The target is FAD assembly factor SdhE from Methyloligella.

Target sequence: MSETLELRRRRALYRATHRGSKEMDFLLGRYAGEAIGAMDDGDLTVLERLIDAPDPLLAECIYEGTRLGDAELDSLLGEIRRFHGFPAEPPQELTKN

Starting binder sequence: QEKEKEEEKEEKEEEKEFVLERYLFRTLYLFRRFKRNITQSLLKIAKASGSSEVSAEDFKKVYEEHLPGYIERLRQNLKEMEEALKKILQ

The predicted pose of the binder on its target:
């Protein structure tokens, strides 16, 4: 039994904006509030996986650019970082300059 | 006229609030990271010495290793915030 895309979006947005801390509501919830309306089922699957991660890990990924090692999750984290005005994560120290 | 002015004022206030929240949380994160880095360095020293104790000299050395980077990141953060607020008010 599949749920509607709109119901799925509403649930994900609620989870992203009710993290229990104002910092995480800001980092994840403000991004989701702007992006959720354009997400299809595939996008939501990736977002839901990210939402399941512990807040300290998510904060490290967003602030520091730490990669989780999953291409889809890391791509989404890059979008979140860009939304918050962080520079793109440098790939190697040699390309930092 | 009056409605349009009020809407524009509200939009600028929202932009300012967003920028202030961004940099408030970045500032708080920088401090948490500074504390975490100090703790991790002290744990490495204790493990290497085979003790759960760390000397005051070791603490001072670890503190001095991390402080300059922390201060520089705080200064960069403040400068970025000032630039962002300036763009909203131009």

All structures and binding effects described here are computed estimates, and none has been tested by experiment.

The variant with F to I at position 25, R to L at position 32 and R to E at position 33 is predicted to behave as a severely compromised binder. No reliable pose emerges. In the starting design, F25 on the binder's first helix lies against target K22, E23 and F26, while R32 and R33 form salt bridges with target E23 and E64. The changes remove the ring and both positive charges, and may set one acid against another. The starting design remains the template, the best design so far and the basis for further changes.

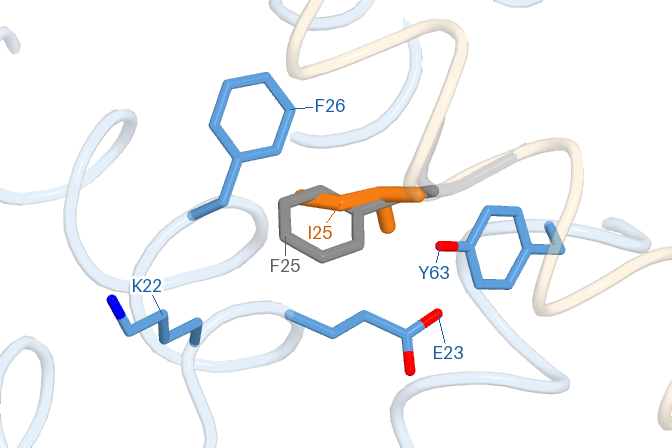
F to I at position 25, laid onto the template's pose beside target K22, E23, F26 and Y63, with the old side chain gray, the new one orange and the target blue. Throughout, dashed lines are the polar contacts of just the one model drawn; the text counts only contacts that most of the models share.

Changing R to L at position 22, F to W at position 25 and R to P at position 33 yields a binder predicted to be about equivalent to the template. The pose shifts. L22 gives up a hydrogen bond to the backbone of target H84 but adds target F86 to its packing against F26 and H84. W25 covers the same three residues as phenylalanine, and P33 loses the bridge to target E64. Gains and losses may cancel, and the template stays.

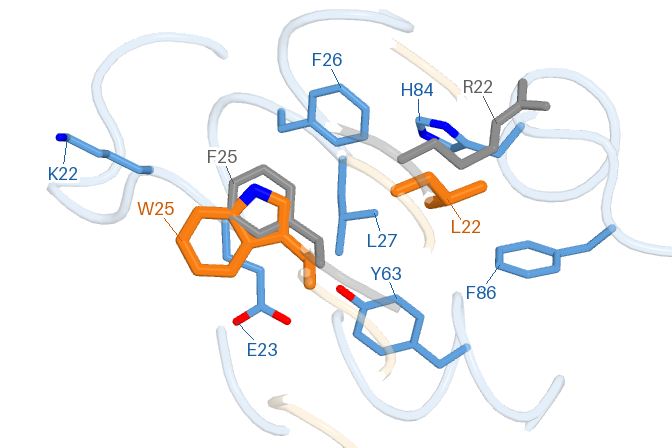
R to L at position 22 and F to W at position 25, with target K22, E23, F26, H84 and F86.

The model says that T to S at position 27, K to I at position 35 and K to R at position 60 leave the interface essentially intact. None of these positions holds a steady contact with the target before or after, which probably explains the indifference. The changes are not kept.

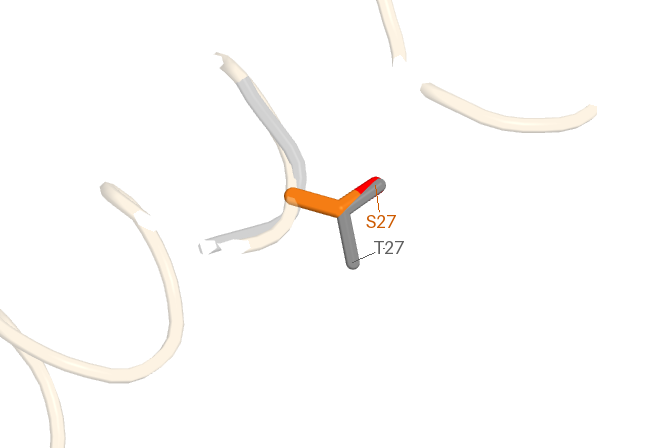
T to S at position 27, with no target residue near enough to be drawn.

The variant with R to N at position 22, H to Y at position 66 and E to K at position 72 is expected to behave as an improved binder. N22 keeps arginine's contacts, adds packing on target F86 and gains a further hydrogen bond to target H84. On the second helix, K72 reaches the backbone of target E93, while Y66 makes no steady contact. The pose shifts, bringing binder Y23 against target F86 and moving the hydrogen bond of binder R26 from the backbone of target H84 to that of Y63. A compact residue may suit the aromatic cluster around position 22, though no change is isolated. This variant becomes the template.

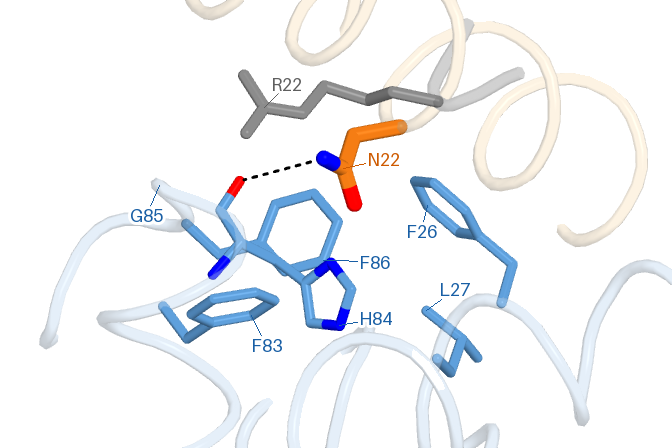
R to N at position 22, with target F26, F83, H84 and F86.

Applied together, E to K at position 21, F to M at position 25, Y to D at position 29 and E to R at position 80 yield a far looser binder in the prediction, with no dependable pose. Template E21 rests on target F26, and E80 on target P87 and P91. The likelier damage is at the two rings: Y29 packs on target Y63 and E64 and hydrogen-bonds to E64, which aspartate would repel, and methionine lacks the flat face of F25. The template stays.

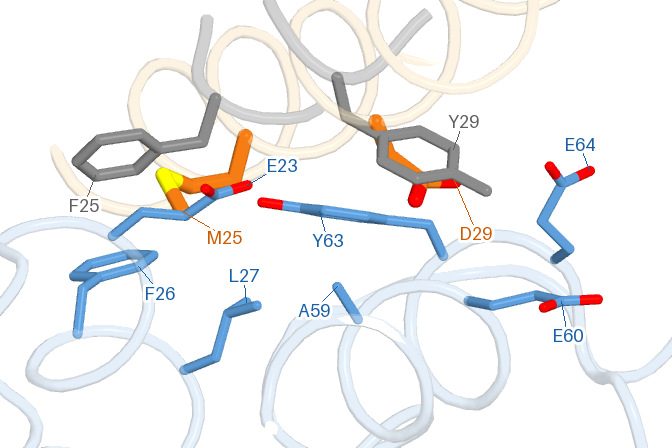
Y to D at position 29 and F to M at position 25, laid onto the template's pose near target E23, F26, Y63 and E64.

According to the model, F to I at position 18, N to Y at position 22, F to V at position 25 and Y to W at position 66 greatly weaken the interface. The binder finds no convincing placement. Template F18 lies against target F26, F83 and H84, so two rings flanking target F26 are lost at once, and tyrosine may crowd the space N22 occupies. Position 66 has no steady contact to lose. The variant is discarded.

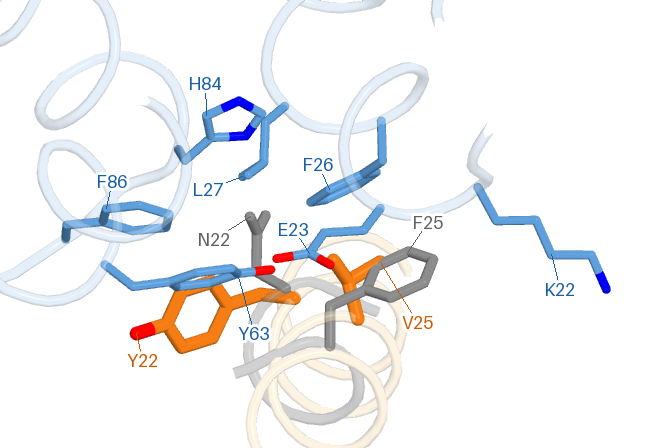
N to Y at position 22 and F to V at position 25, with target K22, E23, F26, H84 and F86.

The variant with F to Y at position 25, R to Y at position 26, R to H at position 32 and K to R at position 72 behaves in the model much like the template, which is retained. Y25 preserves the packing of phenylalanine, and Y26 still lies on target Y63 and F86, without arginine's hydrogen bond. H32 loses the bridge to target E23, and R72 the bond to target E93. Conserved packing appears to matter more than these polar links.

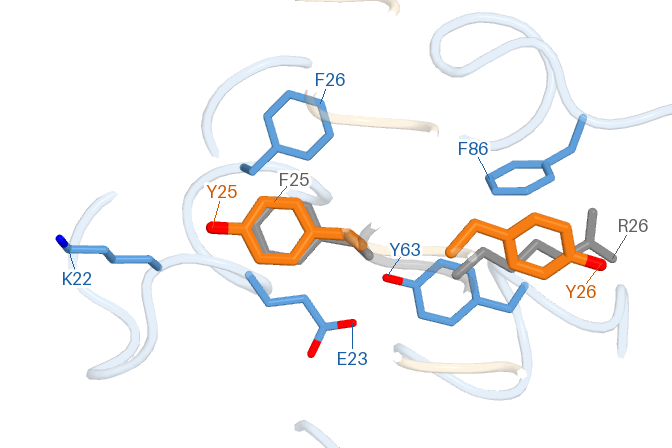
F to Y at position 25 and R to Y at position 26, with target K22, E23, F26, Y63 and F86.

Changing N to I at position 22, R to K at position 32, R to Y at position 73 and E to I at position 80 yields a much looser predicted binder, without a trustworthy pose. Isoleucine cannot reproduce the side-chain hydrogen bonding of N22 to target H84, and it branches close to the backbone. Tyrosine removes the salt bridge between binder R73 and target E64. K32 keeps its charge, while I80 alters a contact with two target prolines. The cause cannot be singled out, and the template stays.

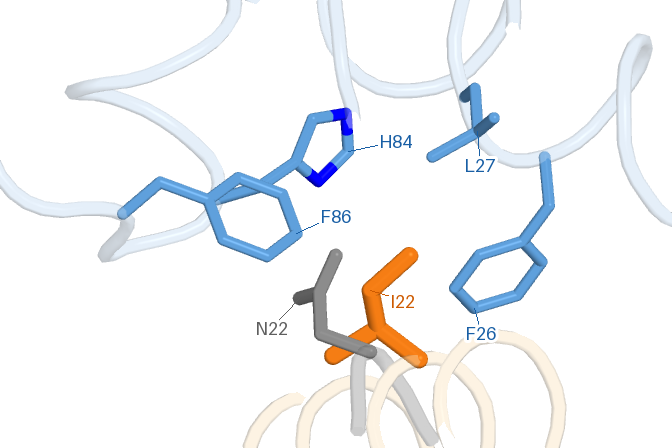
N to I at position 22, with target F26, L27, H84 and F86.

The model says that Y to H at position 29, R to K at position 32, Y to D at position 66 and K to Y at position 72 weaken the interface. H29 keeps the hydrogen bond to target E64 and the packing on Y63, but no longer packs on E64. K32 preserves the bridge to target E23, D66 makes no steady contact, and Y72 loses target E93. Binder N22 and Y23 also leave target F86, so reduced packing is a plausible cause. Nothing is carried forward.

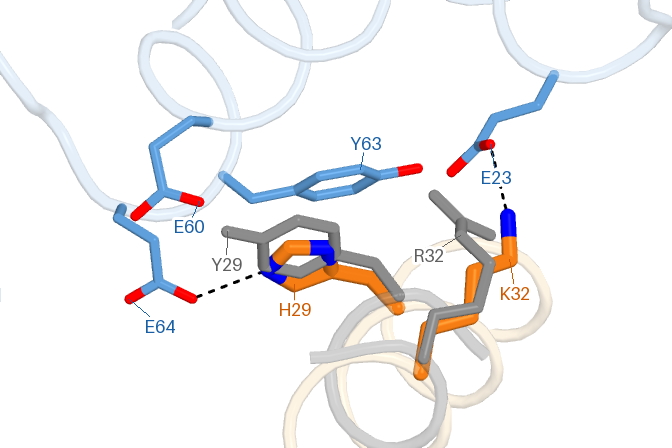
Y to H at position 29 and R to K at position 32, with target E23, E60, Y63 and E64.

The variant with F to Q at position 18, F to V at position 25 and R to Q at position 26 is predicted to be a badly compromised binder, and has no settled pose. It removes both phenylalanines that meet target F26 and shortens the side chain spanning target Y63 and F86. Too little surface probably remains to cover these rings. The template is unchanged.

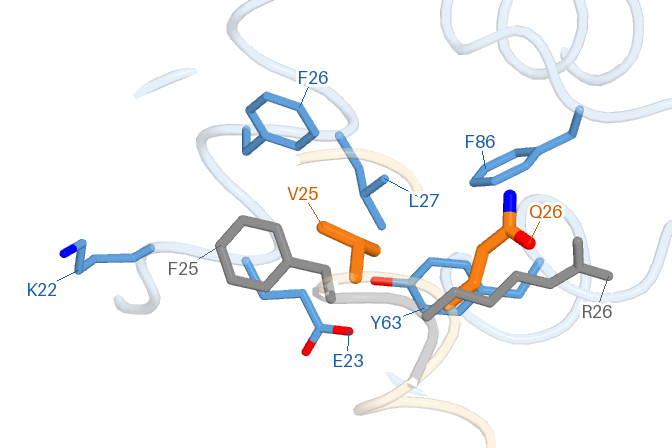
F to V at position 25 and R to Q at position 26, laid onto the template's pose near target E23, F26, Y63 and F86.

Applied to the template, N to M at position 22, R to Y at position 33 and N to W at position 37 yield a far looser binder by computation. No credible pose is found. The changes forfeit side-chain hydrogen bonding to target H84 and a bridge to target E64, and add bulk where N37 only grazes target N97. Since leucine at 22 and proline at 33 are tolerated together, lost contacts alone do not explain the result. The variant is dropped.

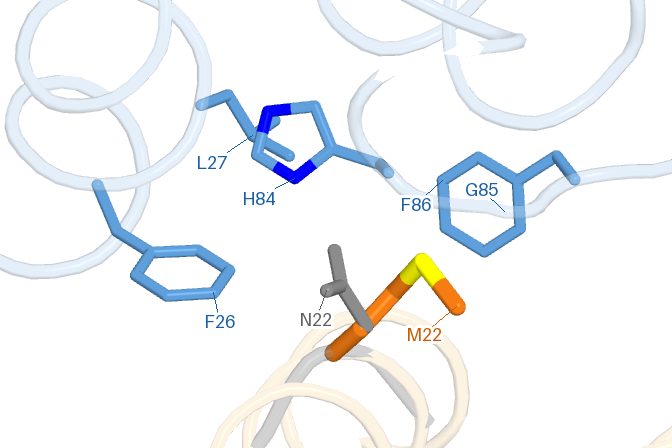
N to M at position 22, laid onto the template's pose near target F26, H84 and F86.

In the model, F to P at position 25, Y to I at position 29, K to H at position 72 and E to R at position 80 weaken the interface severely, leaving no reliable pose. Both central rings are gone, and proline, lacking a backbone NH, may distort the helix where it meets target E23 and F26. The changes at 72 and 80 also disturb contacts with the target's tail. The template stays.

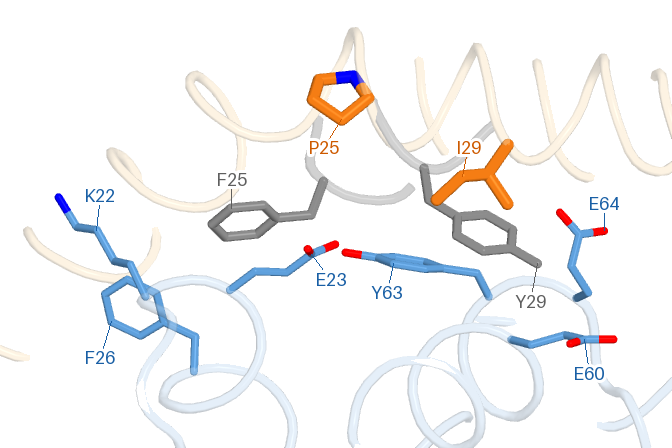
Y to I at position 29 and F to P at position 25, with target E23, F26, Y63 and E64.

The variant with E to D at position 21, R to L at position 32 and E to D at position 80 is expected to bind about as well as the template. D21 only brushes target F26, D80 keeps target P87 but loses P91, and L32 abandons target E23. Binder Y23 and R73 gain backbone hydrogen bonds to target G85 and N97. The bridge from position 32 again looks dispensable, but the changes are not adopted.

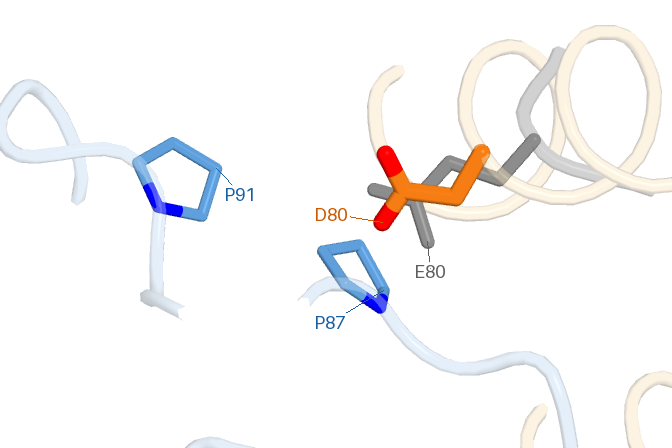
E to D at position 80, with target P87 and P91.

Changing F to H at position 18, E to Q at position 21, N to L at position 22 and G to S at position 69 yields a tighter predicted binder. H18 still packs on target F26 and F83, and now hydrogen-bonds to target R30 and H84, suiting a site that is both aromatic and polar. L22 gives up asparagine's hydrogen bonds but keeps its packing on target F26, H84 and F86. Q21 stays on target F26, and S69 has no steady contact. Binder R26 gains a salt bridge to target E64, while Y29 loses its hydrogen bond to that residue and gains packing on target A59. The credit cannot be divided, and all four changes enter the template.

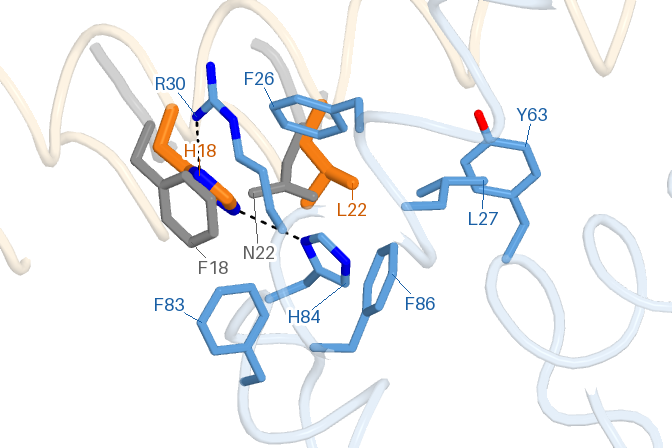
N to L at position 22 and F to H at position 18, with target F26, R30, F83, H84 and F86.

The model says that F to V at position 25, R to V at position 26 and E to H at position 65 weaken the interface greatly. In a shifted pose, V25 touches target E23, F26 and Y63 but not K22. V26 still meets target Y63 and F86, but loses the hydrogen bond to Y63 and the bridge to E64. Position 65 has no steady contact either way. Valine probably buries too little surface, even where it reaches the same neighbors. The template stays.

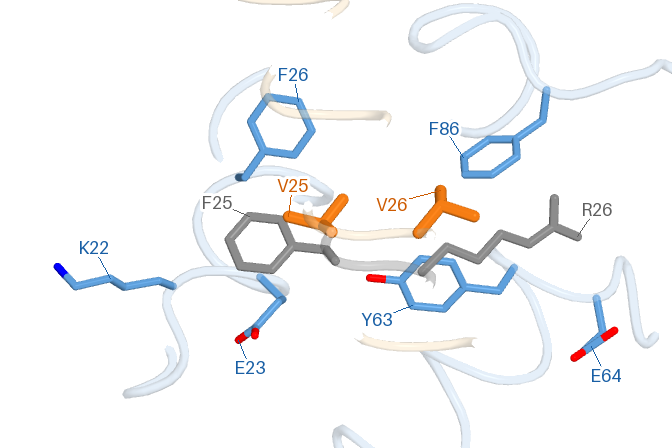
F to V at position 25 and R to V at position 26, with target K22, E23, F26, Y63, E64 and F86.

The variant with H to F at position 18, R to Q at position 26 and Y to H at position 66 is predicted to behave as a compromised binder. F18 packs on target F26 and R30 but cannot make histidine's hydrogen bonds. Q26 retains packing on target Y63 and F86 without arginine's polar links, and binder Y23 leaves target F86. Position 66 remains out of steady contact. The result supports H18 and R26 as a pair without separating them, and the template is retained.

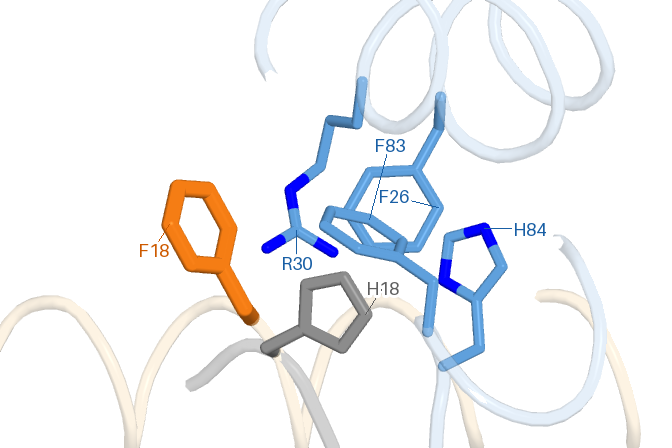
H to F at position 18, with target F26, R30, F83 and H84.

Applied together, Y to D at position 23, Y to H at position 29, R to Q at position 32 and R to W at position 73 yield a much looser binder in the prediction. D23 loses target F86. Where Y29 spans target A59, E60, Y63 and E64, H29 only packs on Y63 and hydrogen-bonds to E64. Q32 and W73 give up their bridges to target E23 and E64, and binder R26 loses its polar links as the pose shifts. New bonds from binder E17 and Q21 to target R30 apparently cannot compensate, and the template stays.

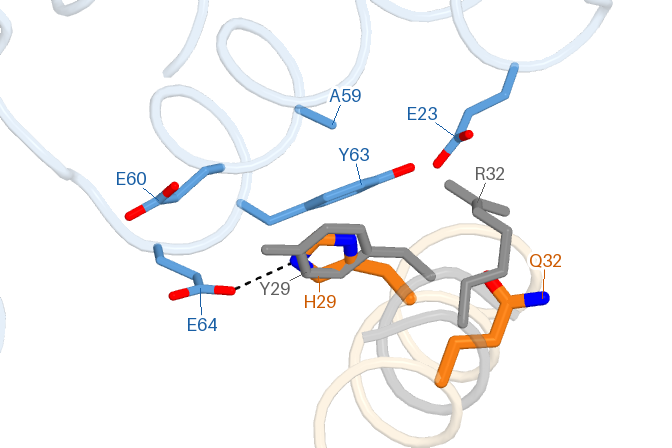
Y to H at position 29 and R to Q at position 32, with target E23, A59, E60, Y63 and E64.

The best design overall is this last template, predicted to bind better than the start through a confidently modeled interface. It differs from the start by H18, Q21, L22, Y66, S69 and K72.

Final binder sequence: QEKEKEEEKEEKEEEKEHVLQLYLFRTLYLFRRFKRNITQSLLKIAKASGSSEVSAEDFKKVYEEYLPSYIKRLRQNLKEMEEALKKILQ

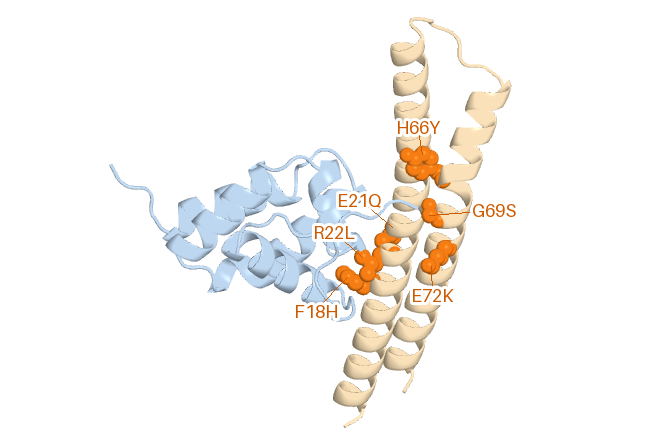
The whole final complex, with the target pale blue, the binder pale orange and the side chains that differ from the start as orange spheres.

The predictions favor a binder whose first helix covers target F26, Y63, H84 and F86, chiefly through positions 18, 22, 25, 26 and 29. Position 25 appears to need an aromatic ring: phenylalanine, tyrosine and tryptophan all serve, whereas every variant with a nonaromatic residue there fares far worse. Tyrosine is favored at 29, and at 23 against target F86. Position 18 suits a ring, preferably histidine, which can also bond to target R30 and H84. Position 22 accepts leucine or asparagine, while tyrosine, isoleucine and methionine occur only in much weaker variants. Position 26 favors arginine or, with less evidence, tyrosine over glutamine or valine.

Target E64 is partnered by binder arginines at 26, 33 and 73, and the predictions argue against placing acids near it. The single bridges from positions 32 and 33 can each be spared, and changes away from the interface show no clear benefit. Because the changes all come in groups, these preferences are inferences, the firmest being to avoid stripping the central aromatic rings.